Student: The target is a TIGR02301 family protein from Parvibaculaceae: MLIALSLMMTVAAADPARANPILEDGLSRLAGTLGAVHYLRTLCRPSEGQQWRNKMLDILSSNDIDQASRNALIGAFNAGYSRQQSAHSRCTAAAANLGNTYARQGAQQARQLAGRLGS

The starting nanobody is: QVQLVESGGGLVRTGGSLRLSCAASGSTDDIVFTKWYRQAPGLQREWIATIFTRGNTNYASSVEGRFTGSRENEETVYLYLNNLEPEDTAVYYCEVLLFYSGTTYWGQGTQVTVSS

Tutor: All structures and binding effects here come from computation, not measurement.

Student: Numbering each chain sequentially, what does Y100->H/S101->V do in the binder's CDR3?

Tutor: It makes a poorer predicted binder. Y100 hydrogen-bonds to target H38 and, through its backbone, N78, while S101 has no steady contact. The variant has no reliable pose, and neither replacement can be blamed alone.

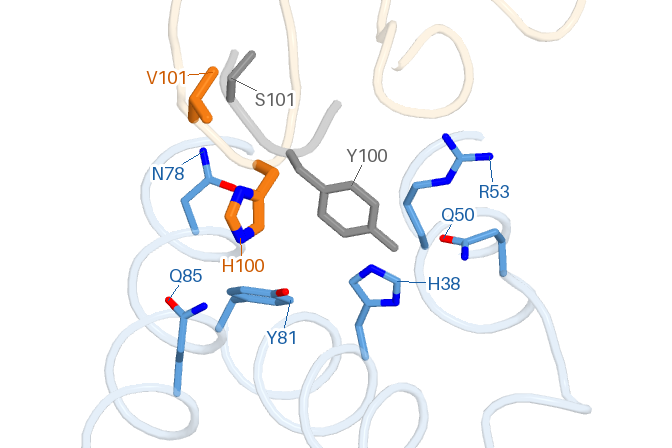
Y100->H/S101->V near target H38, N78 and Y81, with old side chains gray, new ones orange and target residues blue. Each close-up shows one of several predicted models, with close polar atoms joined by dashes; only those that persist from model to model count as bonds in the text.

Student: And F99->Y next door?

Tutor: Predicted affinity is far lower. F99 sits against target R53, M56, L57, L60, I74 and F77. This largely hydrophobic patch may resist burying a hydroxyl, though no dependable pose emerges.

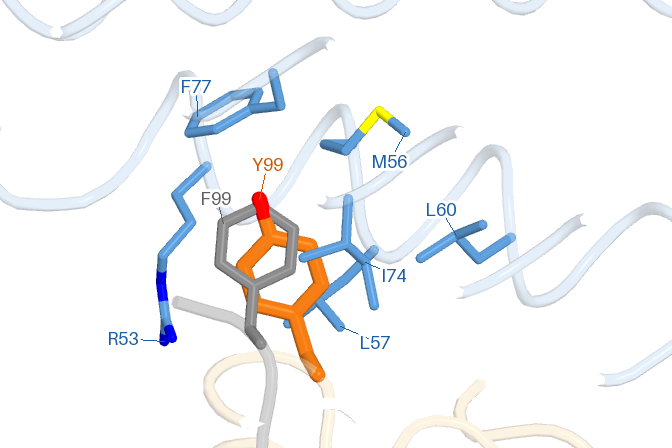
F99->Y among target M56, L57, I74 and F77.

Student: What about N56->I/L98->K, in CDR2 and CDR3?

Tutor: The pair is computed to be favorable and becomes the best design so far. Neither position had a steady contact; now I56 touches target S61 and K98's backbone bonds to target N78. The binder shifts, and its D30 gains a salt bridge to target R53. Either replacement could be responsible.

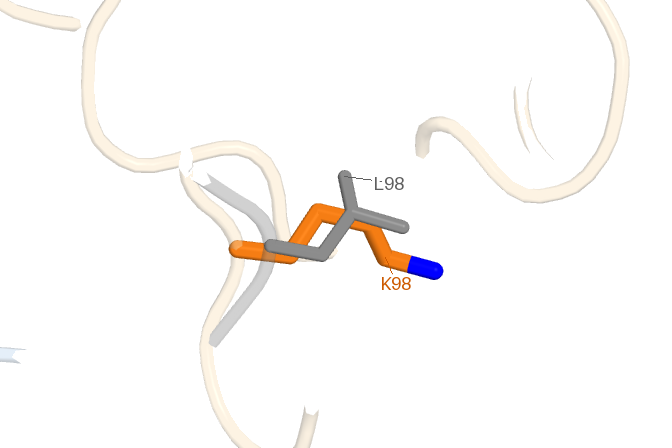
L98->K, with the old binder laid onto the new pose and no target residue close enough to draw.

Student: How does D30->W in CDR1 fare?

Tutor: It is much less likely to bind, by the model. Tryptophan cannot make the salt bridge to target R53, which may be why the variant finds no convincing pose.

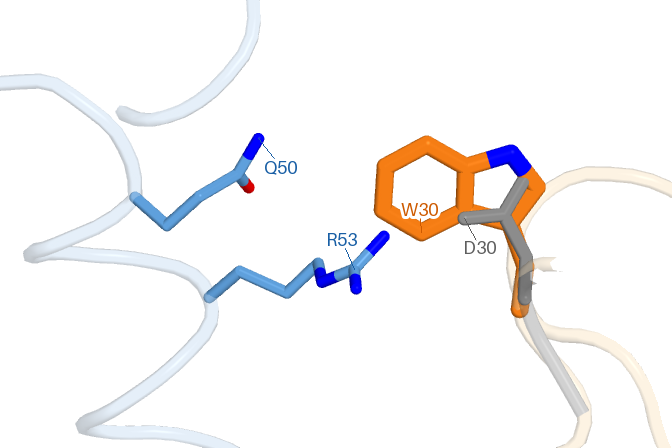
D30->W laid onto the earlier pose, near target Q50 and R53.

Student: And V32->A/F99->Y, in CDR1 and CDR3?

Tutor: This is predicted to impair binding severely. Alanine trims a side chain resting on target I74, while tyrosine again brings a hydroxyl toward the hydrophobic patch. The new contacts are too uncertain to describe.

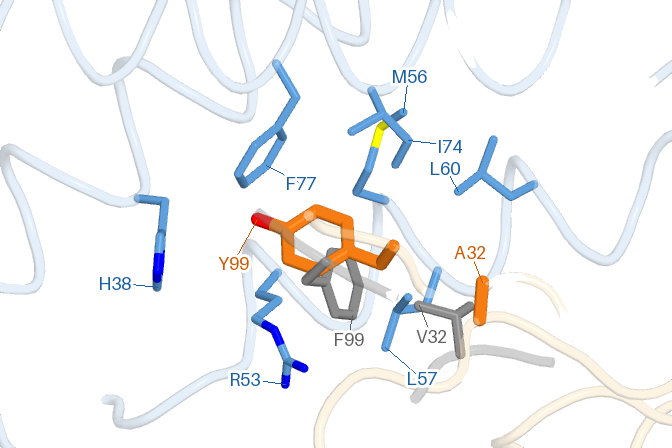
V32->A/F99->Y near target L57, I74 and F77.

Student: What happens with K35->V in CDR1?

Tutor: Predicted affinity is far higher, making this the best design so far. Lysine hydrogen-bonded to target Q67 and N71; valine simply rests against Q67. Binder T50 gains contact with Q67 and bonds to target R70, while binder N58 switches its hydrogen bond from R70 to target S61's backbone. Removing a long, charged side chain may let these neighbors settle.

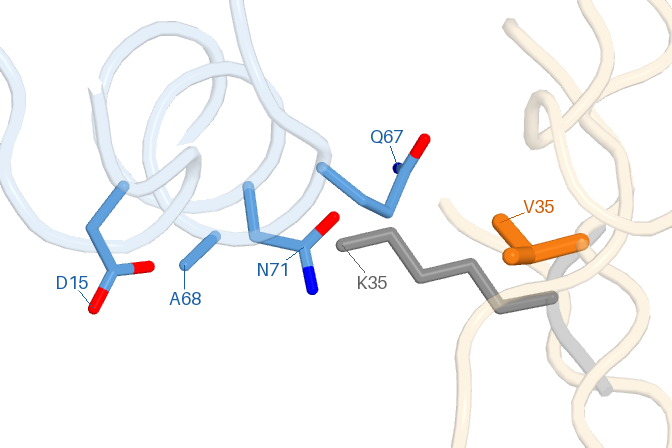
K35->V beside target Q67, A68 and N71.

Student: What of V32->N/I56->K?

Tutor: It gives a far poorer predicted binder. N32 still meets target I74, and K56 adds a bond to target S61's backbone, but binder K98 and S101 lose their backbone bonds to target N78. A polar amide against isoleucine plausibly contributes.

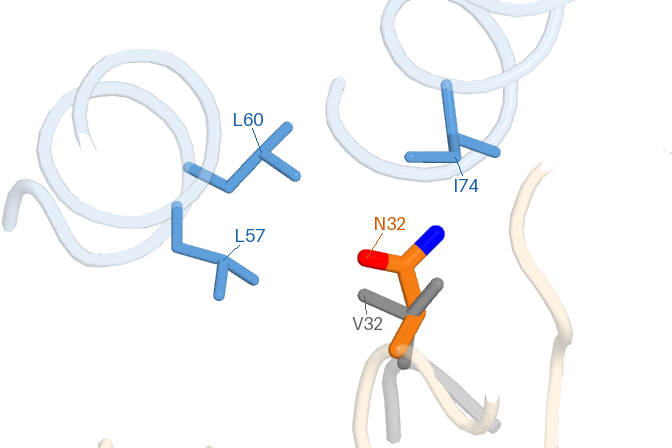
V32->N near target L57, L60 and I74.

Student: And F33->Y/F52->I, in CDR1 and CDR2?

Tutor: Predicted affinity is about the same, so neither is kept. Y33 retains contact with target R70 and I74 and adds hydrogen bonds to R70 and N71. I52 keeps target S61 but loses L60. Gain and loss may cancel.

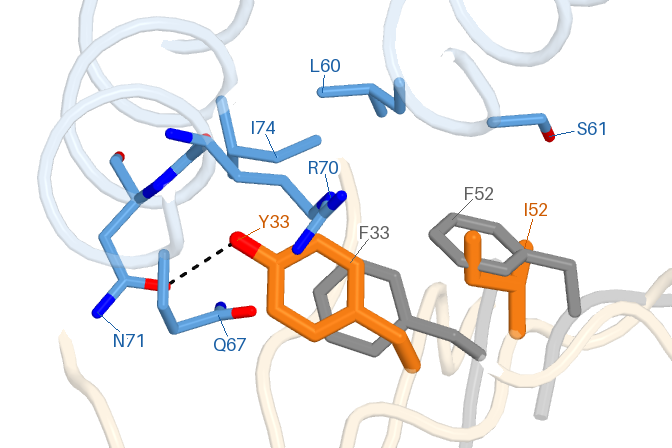
F33->Y/F52->I near target L60, S61, R70 and N71.

Student: How about F33->W alone?

Tutor: That is computed to be unfavorable. The larger ring reaches target L60 and N71 as well as R70 and I74, but binder T50, L97 and K98 lose contacts. Its bulk may unsettle the surrounding fit.

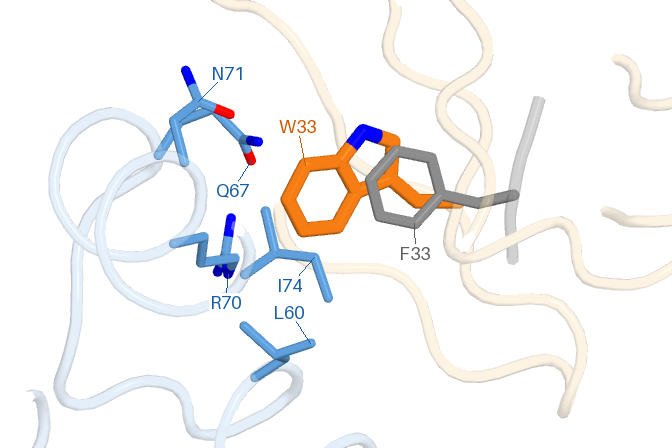
F33->W among target L60, R70, N71 and I74.

Student: What does T53->I/I56->N do in CDR2?

Tutor: It is predicted to improve binding and becomes the best design so far. I53 leans on target L57, where threonine made no steady contact. Binder position 56 returns to asparagine and only grazes target S61. The new hydrophobic contact is a plausible cause, though it is not isolated.

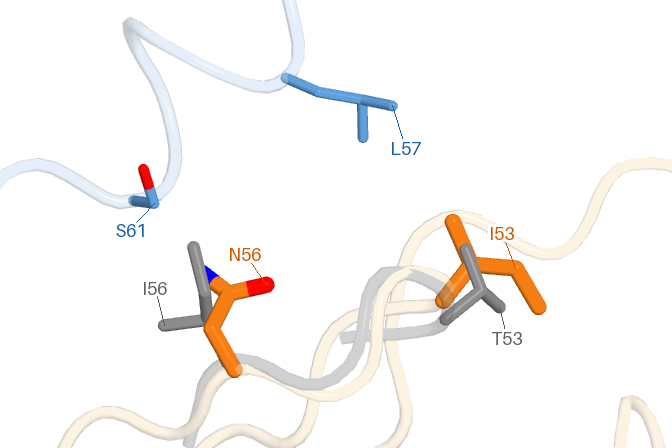
T53->I/I56->N beside target L57 and S61.

Student: And F33->Y/K98->S?

Tutor: By the model, this variant is far less likely to bind. F33 lay against target R70 and I74, and K98 bonded to target N78 through its backbone, as serine also could. With no trustworthy pose, the contacts leave the drop unexplained.

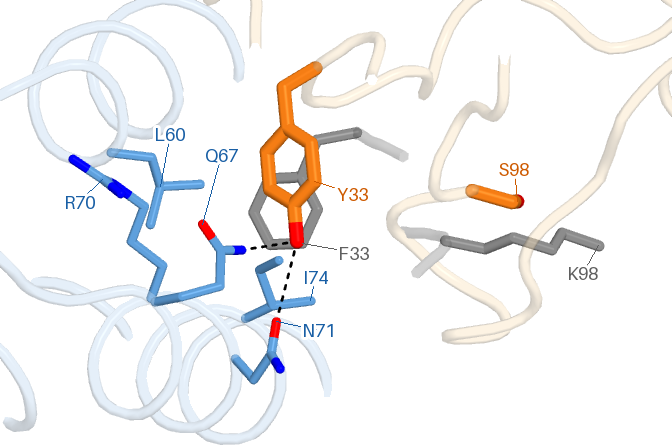
F33->Y/K98->S with target R70, N71 and I74.

Student: What about D30->Q/L97->F, in CDR1 and CDR3?

Tutor: Predicted affinity is lower. Glutamine reduces the salt bridge with target R53 to a hydrogen bond, while F97 touches target N71 and I74 as leucine did. The missing charge may matter, though binder F33 also slips off I74.

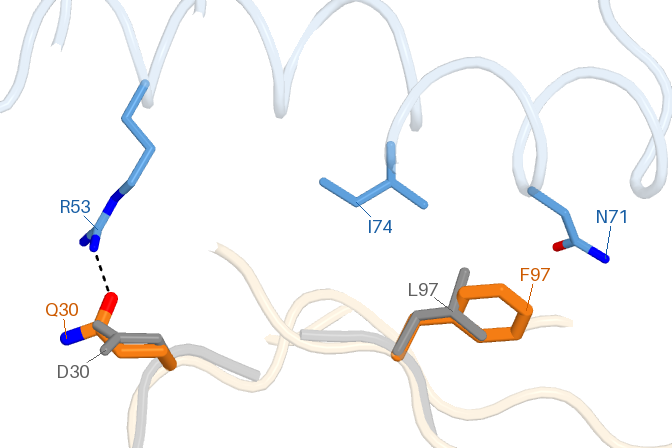
D30->Q/L97->F near target R53, N71 and I74.

Student: And V35->K/F99->L?

Tutor: The pair is computed to be roughly neutral and is not carried forward. K35 only brushes target Q67, while L99 occupies the hydrophobic patch and adds a backbone bond to target N78. The binder shifts, its D29 taking over D30's salt bridge to target R53. These changes may offset the return of lysine.

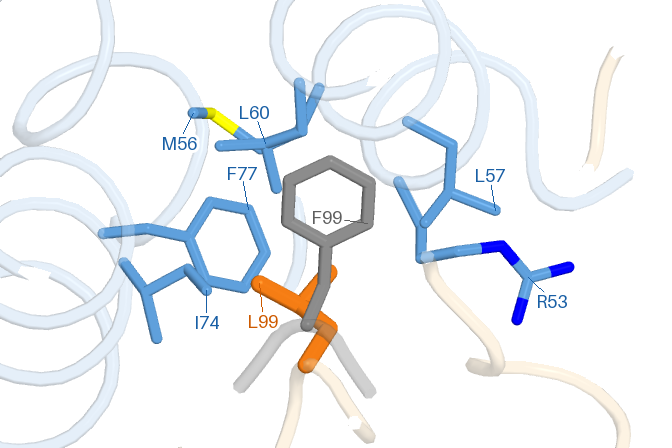
F99->L near target M56, L57, I74 and F77, with the old binder laid onto the new pose.

Student: How does T50->S/I53->M in CDR2 fare?

Tutor: Predicted binding hardly changes, and the best design so far stands. M53 still contacts target L57, and S50 keeps the hydrogen bond to target Q67 but not R70. Binder W47 and N58 also lose bonds, suggesting some tolerance in this polar region.

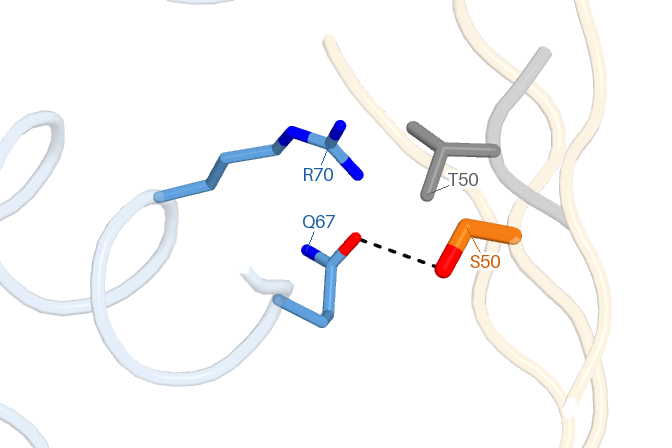
T50->S beside target Q67 and R70.

Student: What about V32->W/Y100->I?

Tutor: It is computed to be strongly unfavorable. W32 spreads beyond target I74 across the hydrophobic patch, but I100, though still touching target Y81 and N78, loses tyrosine's hydrogen bonds to H38 and R53. Crowding or those lost bonds could outweigh the added contact.

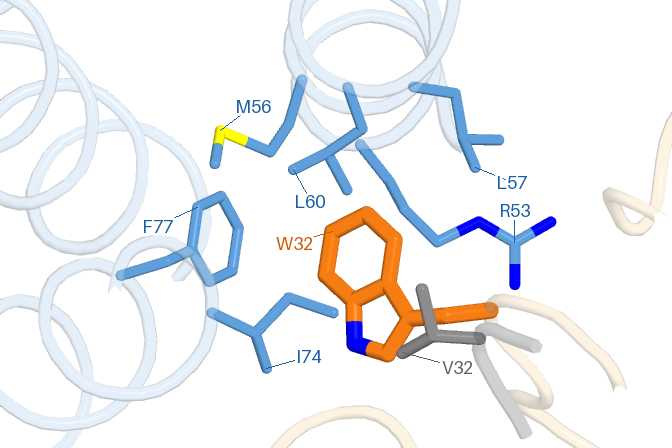
V32->W among target M56, L57, L60, I74 and F77.

Student: And V35->I/Y100->L?

Tutor: The result is a much poorer predicted binder. I35 only skims target Q67 and N71, whereas valine sat against Q67. L100 keeps target Y81 but loses H38, R53 and N78, suggesting that hydrophobicity alone cannot replace tyrosine.

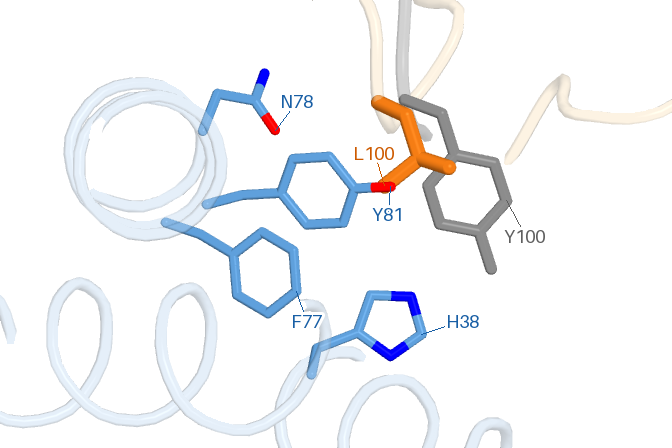
Y100->L near target H38, N78 and Y81, with the old binder laid onto the new pose.

Student: What does I53->L/Y100->K do?

Tutor: It is predicted to impair binding greatly, and no reliable pose emerges. Leucine preserves the hydrophobic character facing target L57, but lysine removes the ring and could put positive charge near target R53. That makes lysine the likelier cause, by inference.

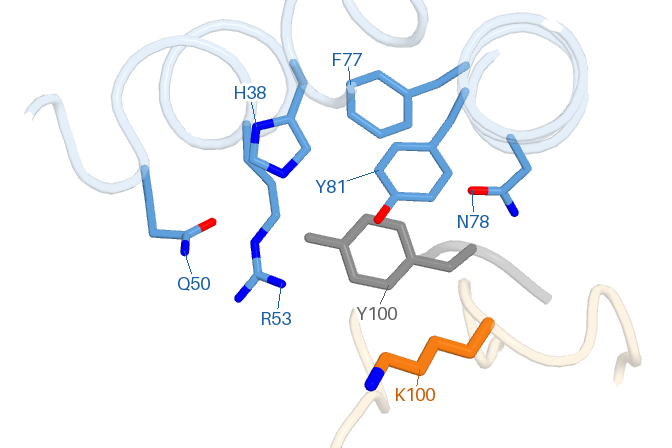
Y100->K laid onto the earlier pose, near target H38, R53 and Y81.

Student: Which design is best overall?

Tutor: The one carrying K35->V/T53->I/L98->K, a far better predicted binder than the start, with a confidently modelled interface: QVQLVESGGGLVRTGGSLRLSCAASGSTDDIVFTVWYRQAPGLQREWIATIFIRGNTNYASSVEGRFTGSRENEETVYLYLNNLEPEDTAVYYCEVLKFYSGTTYWGQGTQVTVSS

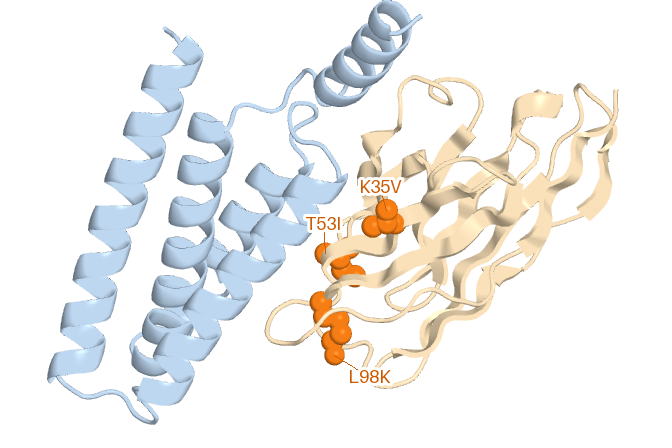
The final complex, with the target pale blue, the binder pale orange and side chains differing from the start as orange spheres.

Student: So what does this target want from a binder?

Tutor: The predictions favor hydrophobic side chains against its helices, bordered by polar bonds. Binder V32, F33 and L97 cover target I74, binder I53 and F99 meet target L57, and binder F52 rests on target L60. Compact, uncharged valine suits binder position 35, beside target Q67.

They also favor keeping binder Y100, which bonds to target H38 and R53 and lies against Y81, along with the CDR3 backbone bonds to target N78. An acidic CDR1 residue should face target R53, while binder R54 pairs with target D58.

The predictions disfavor tyrosine at binder position 99 and tryptophan at 30 or 33. Replacing binder V32 or Y100 also looks risky, although that evidence comes only from paired replacements. Touching more of the target does not by itself raise predicted affinity.